Design review of a nanobody against an Actinomycetes HNH endonuclease motif protein

The starting design was a 114-residue nanobody that sat across helices and loops of its target, an HNH endonuclease signature motif containing protein from Actinomycetes (possibly one domain of it). All structures were computed, and each effect reflects how a predicted interface was rated, with nothing measured.

Target sequence: MTASDRFWSKVAGDSVEQCWLWQAATNNFGYGRFSVPGRASGYVMAHRWAYEQMRADIPVQLVLDHLCQNPTCVNPWHLEPVSRRVNALRGRLWESEKTHCAQGHPYDNTNTRRTKRGHRACRTCTTEGVRRWRARQALLAP

Starting nanobody: QVQLQESGGGLVQAGGSLRLSCAASGSLSSSYVAGWYRQAPGKQREFVAISYQSFTLYAGSVKGRFTISRDNAKNTVYLQMNSLEPEDTAVYYCNVYVGNDEYWGQGTQVTVSA

Folding the sequences together gives this model.
Amino acid sequence: MTASDRFWSKVAGDSVEQCWLWQAATNNFGYGRFSVPGRASGYVMAHRWAYEQMRADIPVQLVLDHLCQNPTCVNPWHLEPVSRRVNALRGRLWESEKTHCAQGHPYDNTNTRRTKRGHRACRTCTTEGVRRWRARQALLAP
Amino acid sequence: QVQLQESGGGLVQAGGSLRLSCAASGSLSSSYVAGWYRQAPGKQREFVAISYQSFTLYAGSVKGRFTISRDNAKNTVYLQMNSLEPEDTAVYYCNVYVGNDEYWGQGTQVTVSA
């Protein structure tokens, strides 16, 4: 089985316009890992491998930005080579525009923690009080 | 730099089959992404199929009926269309990506009569 056959067997997609989702191992940020014999790390990033196979070589100082904002996507037409600075800035701007978590609690200094991915996490949502409230609401459903 | 010529279109009755060909001339690398798209009158162009090495994708409406294939020795891409329906009536376009460069053919008409 060639490396290409092995790679594409781990990809799911239904059209050229949609995300092509990596189905195998990912890192903590959700980026796909593709095992490659002979690499010191043992793998390459799946979206980078797909881009270089189907589009073009990526200059060494550039990284790929996911225009679809889905880190498991390997569709080369959803990827843009950018500087690490631009990639980091785009991530910060998207995250910085949020004022509240999904449950409506504010991202203020006392309620905000940073995850390993650099996203904000709501401290209030992790308390047992919110868990108990949800459980009670499920029992009281109309 | 790359020129694409479709052929194999025509008139066919529902349930019939056609095989489209797309001959490429000019500079193709050993590796390219090939595809078929179609456009019915009054509609936007829609995806039909793509192929890259062992990787293929099909639009849901043609899955199981259409097969994309290629003959790299002839620089030719094929679309085998089986169980044709009147809704498959469209101009079919061949498309190729070589790196970041995109090429299109002029199209070939497929008409499926009831």

Numbering runs sequentially along each chain and follows no antibody scheme. In the binder's CDR2, I50, Y52, F55 and L57 together covered target W8, G13 to S15, W20, Q53 and M54, while binder Q53 and S54 hydrogen-bonded to target S4 and D5. Framework Y37 and F47 met target V16, CDR1's V33 and CDR3's Y97 leaned on target W77, and CDR3's N100 hydrogen-bonded to target R55. Swaps below always name binder residues.

Trial 1. Y97→S + G99→L changed CDR3, where Y97 lay against target W77 and G99 grazed target M54 and R55. What happened to predicted binding was that it fell sharply. No reliable pose emerged. Serine probably could not replace the ring against the tryptophan, though leucine may also have strained the loop.

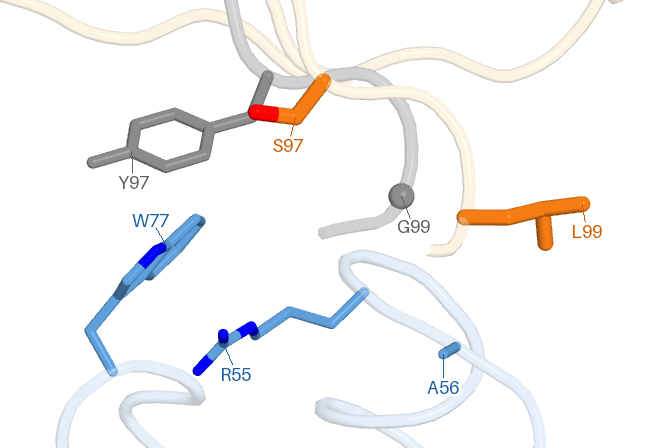
Y97→S + G99→L beside target R55, A56 and W77, with old side chains gray, new ones orange and target residues blue. Dashes in these pictures mark polar contacts in a single prediction; the text follows the consensus of the predictions, so the two can differ.

Trial 2. F55→I + L57→K replaced two CDR2 residues that shared target W20, with F55 also on target W8 and L57 along target G13 to S15. Predicted affinity dropped steeply, and the variant could not be placed with confidence. Shrinking one hydrophobic side chain and charging another may have left the tryptophans poorly covered in this setting.

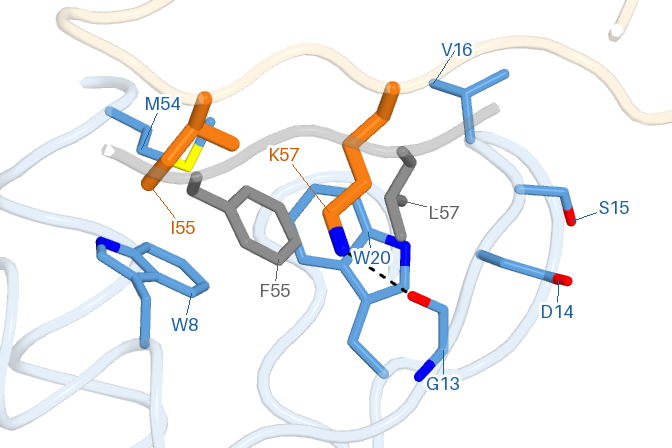
F55→I + L57→K with target W8, G13 to V16, W20 and M54.

Trial 3. I50→V + F55→R + N100→E altered I50 on target W20, F55 on target W8 and W20, and the N100 hydrogen bond to target R55. Swapped into the running best, these changes severely impaired modelled binding. The pose was uncertain. Arginine may have been too polar for the aromatic patch, but its effect was not isolated.

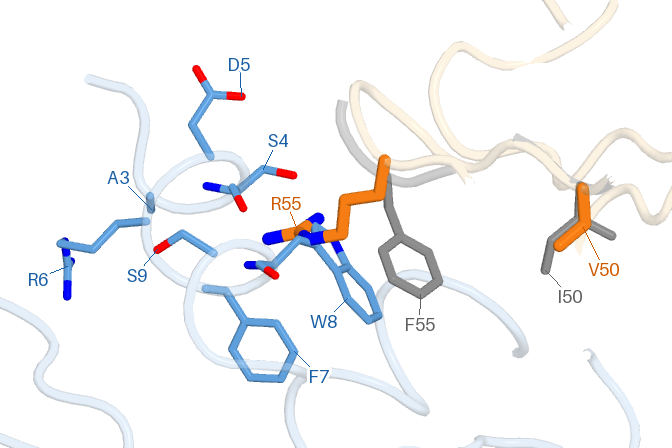
F55→R + I50→V, laid onto the earlier design's pose, with target A3 to S9.

Trial 4. Y52→V + G99→Y involved the glycine near target M54 and R55 and a CDR2 tyrosine that rested on target W8, Q53 and M54, hydrogen-bonding to that glutamine's backbone. If tested, the variant was expected to finish far behind the running best. It had no dependable pose, plausibly because valine lacks both the reach and the hydroxyl of tyrosine.

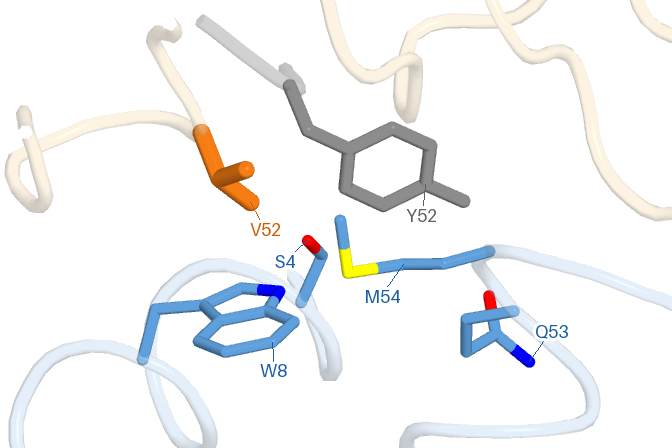
Y52→V with target S4, W8, Q53 and M54.

Trial 5. S31→Y + I50→N + Y52→S changed a CDR1 serine that skimmed target Q53, the isoleucine on target W20 and the tyrosine on target W8, Q53 and M54. Computed binding went down heavily, with no clear placement. Small polar residues at 50 and 52 probably gave up too much nonpolar contact.

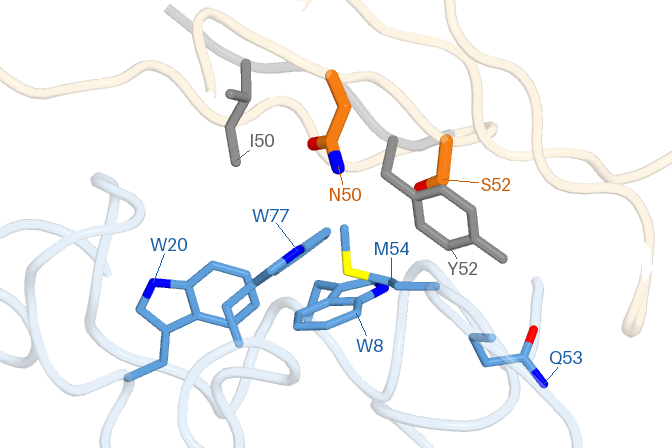
Y52→S + I50→N with target W8, W20, Q53, M54 and W77.

Trial 6. F55→P + Y97→H replaced the phenylalanine on target W8 and W20 and the tyrosine on target W77. Predicted affinity was far lower, and no trustworthy contacts could be read. Proline restricts the backbone and may have distorted CDR2.

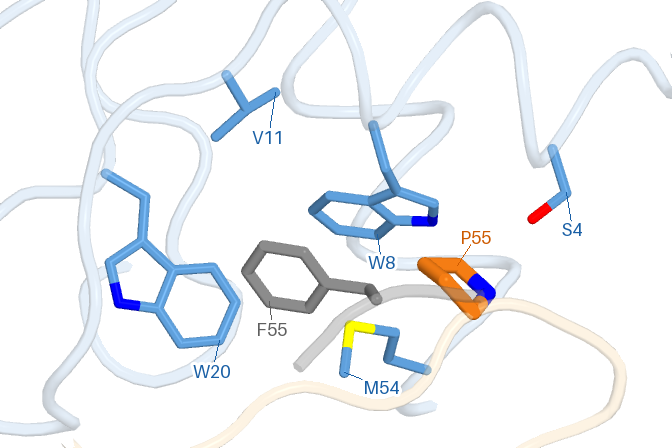
F55→P with target S4, W8, V11, W20 and M54.

Trial 7. L57→K + A59→R + Y97→H changed L57 on target G13 to S15 and W20, CDR2's A59 at the edge of target D14, and Y97 on target W77. Swapped into the running best, the set greatly boosted predicted binding and was carried forward. The pose shifted. K57 hydrogen-bonded to the target G13 backbone and lay along target S15, V16 and W20, a site suited to lysine's hydrocarbon stem and polar tip. R59 only brushed target V16 and E17, and H97 made light contact with target M54, R55 and W77. Binder F47 and I50 gained target W77, and I50 also reached target V16, while binder V33, Y37 and F47 lost their packing on target W77, V16 and S15, respectively. Since K57 and H97 had each appeared in a losing variant, the gain probably depended on R59 or on the combination.

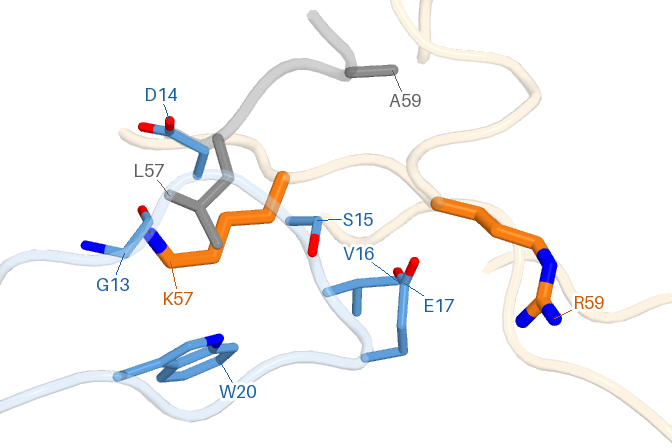
L57→K + A59→R with target G13 to E17 and W20.

Trial 8. Y52→P + F55→M changed two rings that now both touched target W8 and M54, with Y52 also hydrogen-bonded to target Q53. In a test, the variant was expected to trail the running best badly. P52 kept target W8 and M54 but lost target Q53, and M55 met target W8 and W20. Binder Q53 lost its bond to target S4. New links from binder S54 to target D5 and binder K63 to target D14 apparently did not compensate.

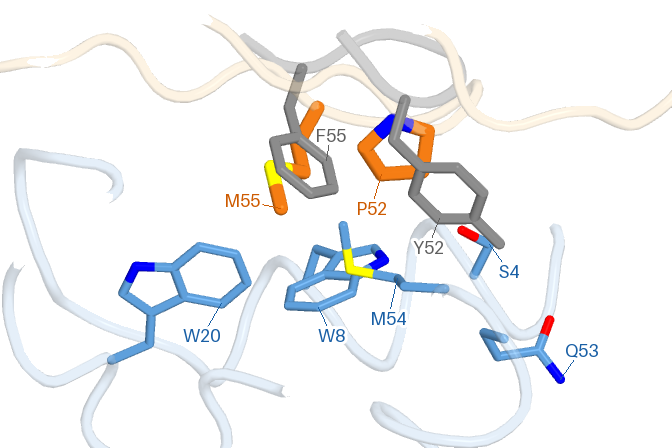
Y52→P + F55→M with target S4, W8, W20, Q53 and M54.

Trial 9. Y52→D + G99→I + N100→D replaced the tyrosine bonded to target Q53, the glycine near target R55 and A56, and an asparagine now hydrogen-bonded to target D57 through both that residue's backbone and side chain. What happened to modelled binding was a steep fall. No pose was credible. Aspartate likely suited the hydrophobic site at 52 poorly and, at 100, may have repelled target D57.

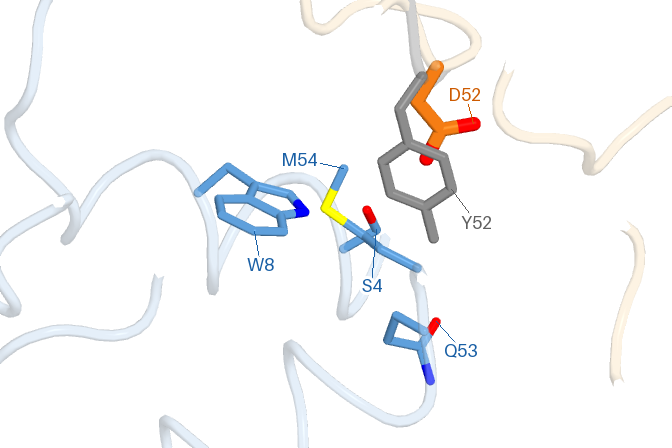
Y52→D, laid onto the earlier design's pose, with target S4, W8, Q53 and M54.

Trial 10. Y52→L + S54→F + R59→L changed the tyrosine on target W8, Q53 and M54 and two lightly engaged residues, S54 by target D5 and R59 by target V16 and E17. Predicted affinity declined greatly, leaving the pose unresolved. Hydrophobic bulk apparently could not stand in for the polar groups removed.

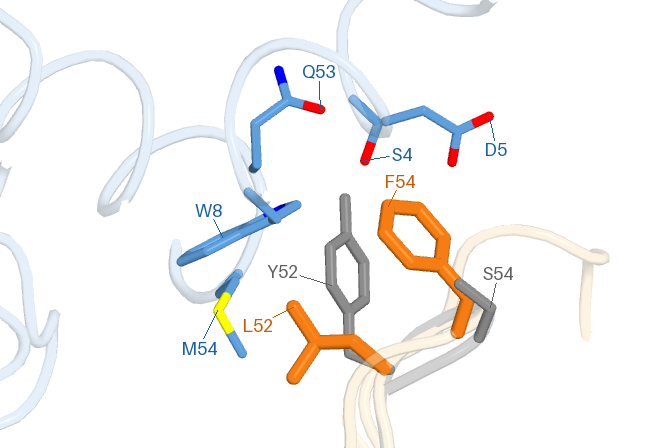
Y52→L + S54→F, laid onto the earlier design's pose, with target S4, D5, W8, Q53 and M54.

Trial 11. Y52→N + R59→Y exchanged the tyrosine bonded to target Q53 and the arginine bordering target V16 and E17. In the running best, the pair strongly impaired computed binding. Y59 settled against target V16 and E17, but N52 scarcely reached target W8 and M54 and no longer held target Q53. Closer packing at 59 seemingly could not offset the lost ring, the lost charge, or both.

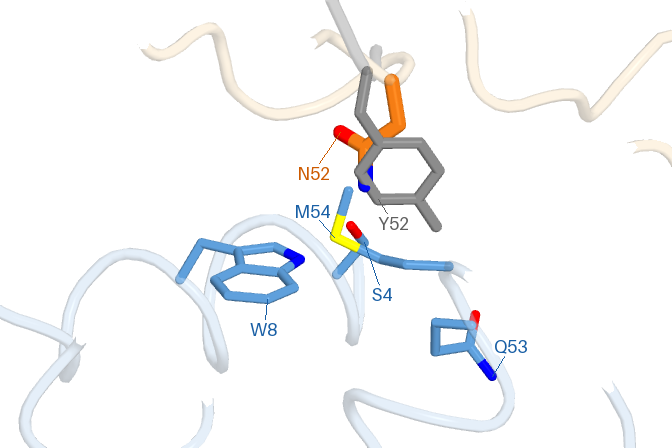
Y52→N with target S4, W8, Q53 and M54.

Trial 12. R59→F + G99→L changed two marginal contacts, R59 with target V16 and E17 and G99 with target R55 and A56. If tested, it was expected to land well behind the running best, and no firm pose was found. Such slight contacts did not explain so large a loss. Charge near target E17 or glycine's flexibility may have mattered.

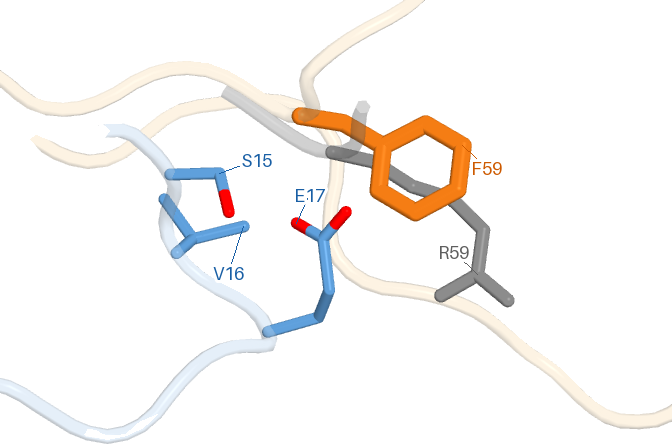
R59→F with target S15, V16 and E17.

Trial 13. Y52→D + F55→L + H97→Q replaced both rings on target W8 and M54, plus the histidine skirting target M54, R55 and W77. Predicted binding went far down. There was no convincing pose, and a carboxylate in the tyrosine's largely nonpolar site was again a likely contributor.

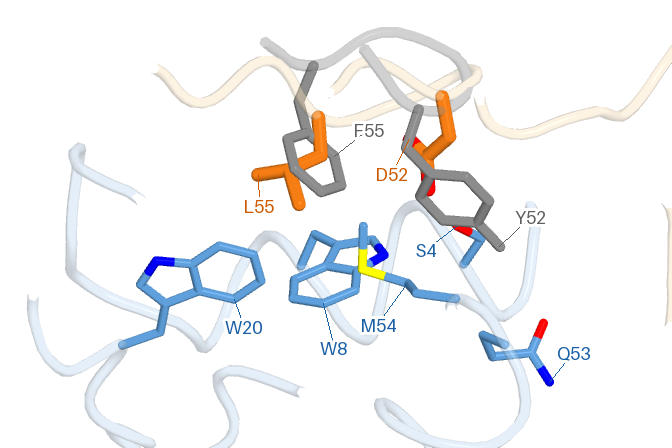
Y52→D + F55→L with target S4, W8, W20, Q53 and M54.

Trial 14. Y52→F + R59→A took the hydroxyl off the ring on target W8, Q53 and M54 and restored alanine beside target V16 and E17. Predicted affinity fell a long way. F52 stayed on target Q53 and M54 but lost the hydrogen bond and target W8, while A59 touched as lightly as arginine had. This pointed to the hydroxyl, the arginine's charge, or both.

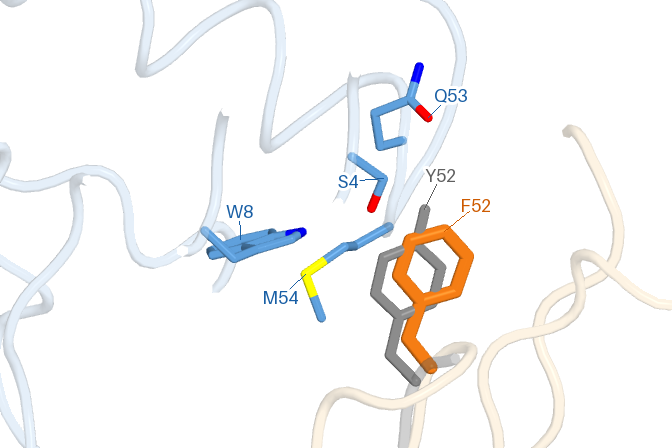
Y52→F with target S4, W8, Q53 and M54.

Trial 15. I50→T + F55→L changed I50 on target V16, M54 and W77, and F55 on target W8 and M54. Introduced into the running best, the swaps greatly weakened modelled binding. Placement was uncertain. Threonine may have been too small and polar for that hydrophobic cluster, though leucine could have contributed.

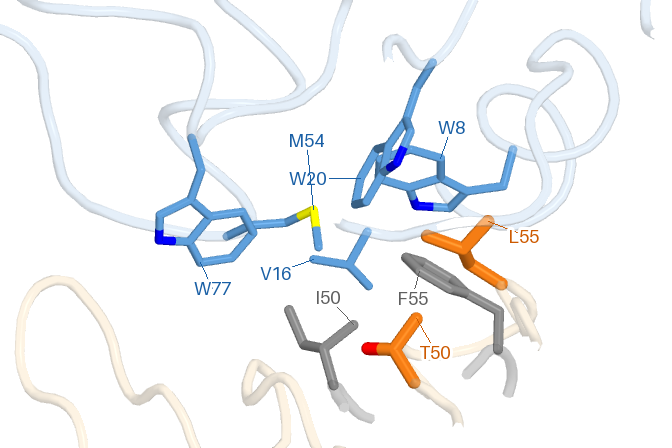
I50→T + F55→L with target W8, V16, W20, M54 and W77.

Trial 16. Q53→E + F55→I changed the CDR2 glutamine hydrogen-bonded to target S4 and the ring on target W8 and M54. If tested, the variant was expected to come out ahead, and it became the running best. E53 kept the bond to target S4, and I55 retained only target W8. Framework K63 gained a salt bridge to target D14, while binder K57 left target S15. The bridge may have helped, although it had not rescued trial 8. Isoleucine at 55, part of the loss in trial 2, was evidently acceptable with these neighbours.

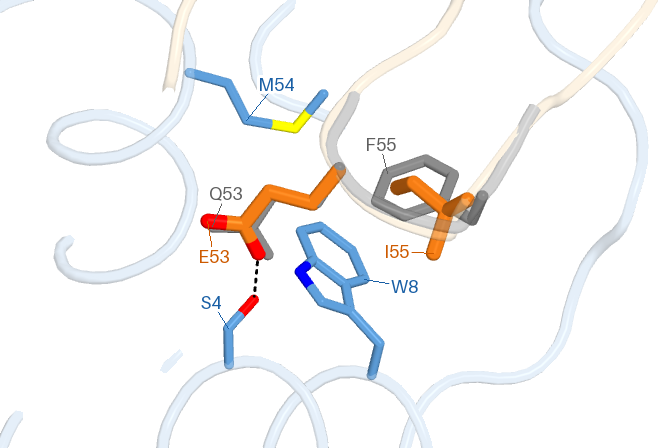
Q53→E + F55→I with target S4, W8 and M54.

Trial 17. V33→T + V98→N changed a CDR1 valine on target M54 and a CDR3 valine with no lasting target contact. What happened to predicted binding was that it rose, and both swaps were kept. T33 hydrogen-bonded to the target M54 backbone and rested on target W77, while N98 still had no steady partner. Binder R59 and N100 lost packing on target E17 and A56, respectively. Threonine plausibly helped by offering a hydroxyl in a valine-like shape, but an indirect effect of N98 could not be excluded.

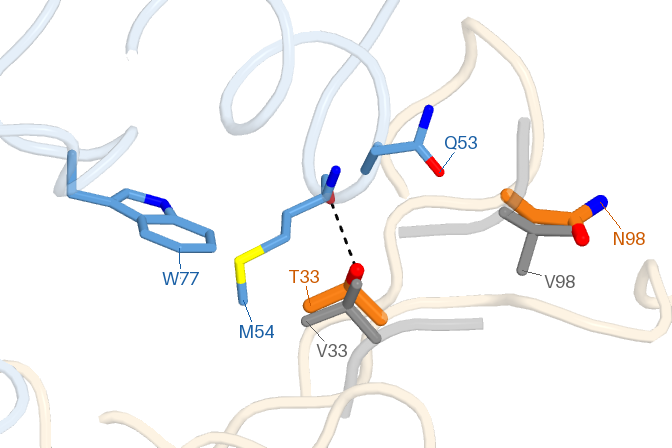
V33→T + V98→N with target Q53, M54 and W77.

The best design overall came from trial 17 and carried V33→T + Q53→E + F55→I + L57→K + A59→R + Y97→H + V98→N. Its interface was confidently modelled, and its predicted binding was far better than at the start.

Final nanobody: QVQLQESGGGLVQAGGSLRLSCAASGSLSSSYTAGWYRQAPGKQREFVAISYESITKYRGSVKGRFTISRDNAKNTVYLQMNSLEPEDTAVYYCNVHNGNDEYWGQGTQVTVSA

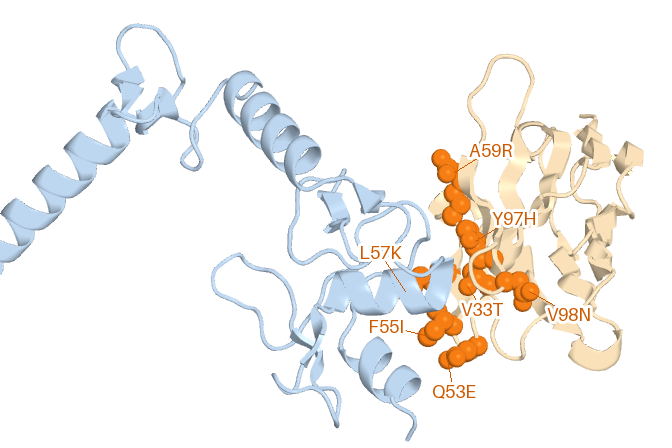
The whole final complex, with the target pale blue, the binder pale orange and side chains that differ from the start as orange spheres.

The predictions favored a hydrophobic centre, with binder F47 and I50 on target V16 and W77, a nonpolar residue at 55 on target W8, and tyrosine at 52 resting on target M54 and hydrogen-bonding to target Q53. Around it they favored polar side chains with specific partners: T33 with the target M54 backbone, Y37 with target W77, E53 with target S4, and N100 with target D57, beside H97 on target R55. Along the target's acidic G13 to E17 loop, they favored a positive binder face, with K57 bonded to the target G13 backbone, K63 paired with target D14 and R59 nearby. The backbones of binder Y58 and G60 added hydrogen bonds to target V16 and E17.

The predictions disfavored every variant that replaced binder Y52, made I50 smaller or polar, enlarged G99, made N100 acidic, put arginine or proline at 55, or removed R59 once it was present. Those swaps always came with others, so they are cautions whose individual costs remain unknown. Context mattered too, since I55, K57 and H97 each appeared in a losing combination before joining a favored one.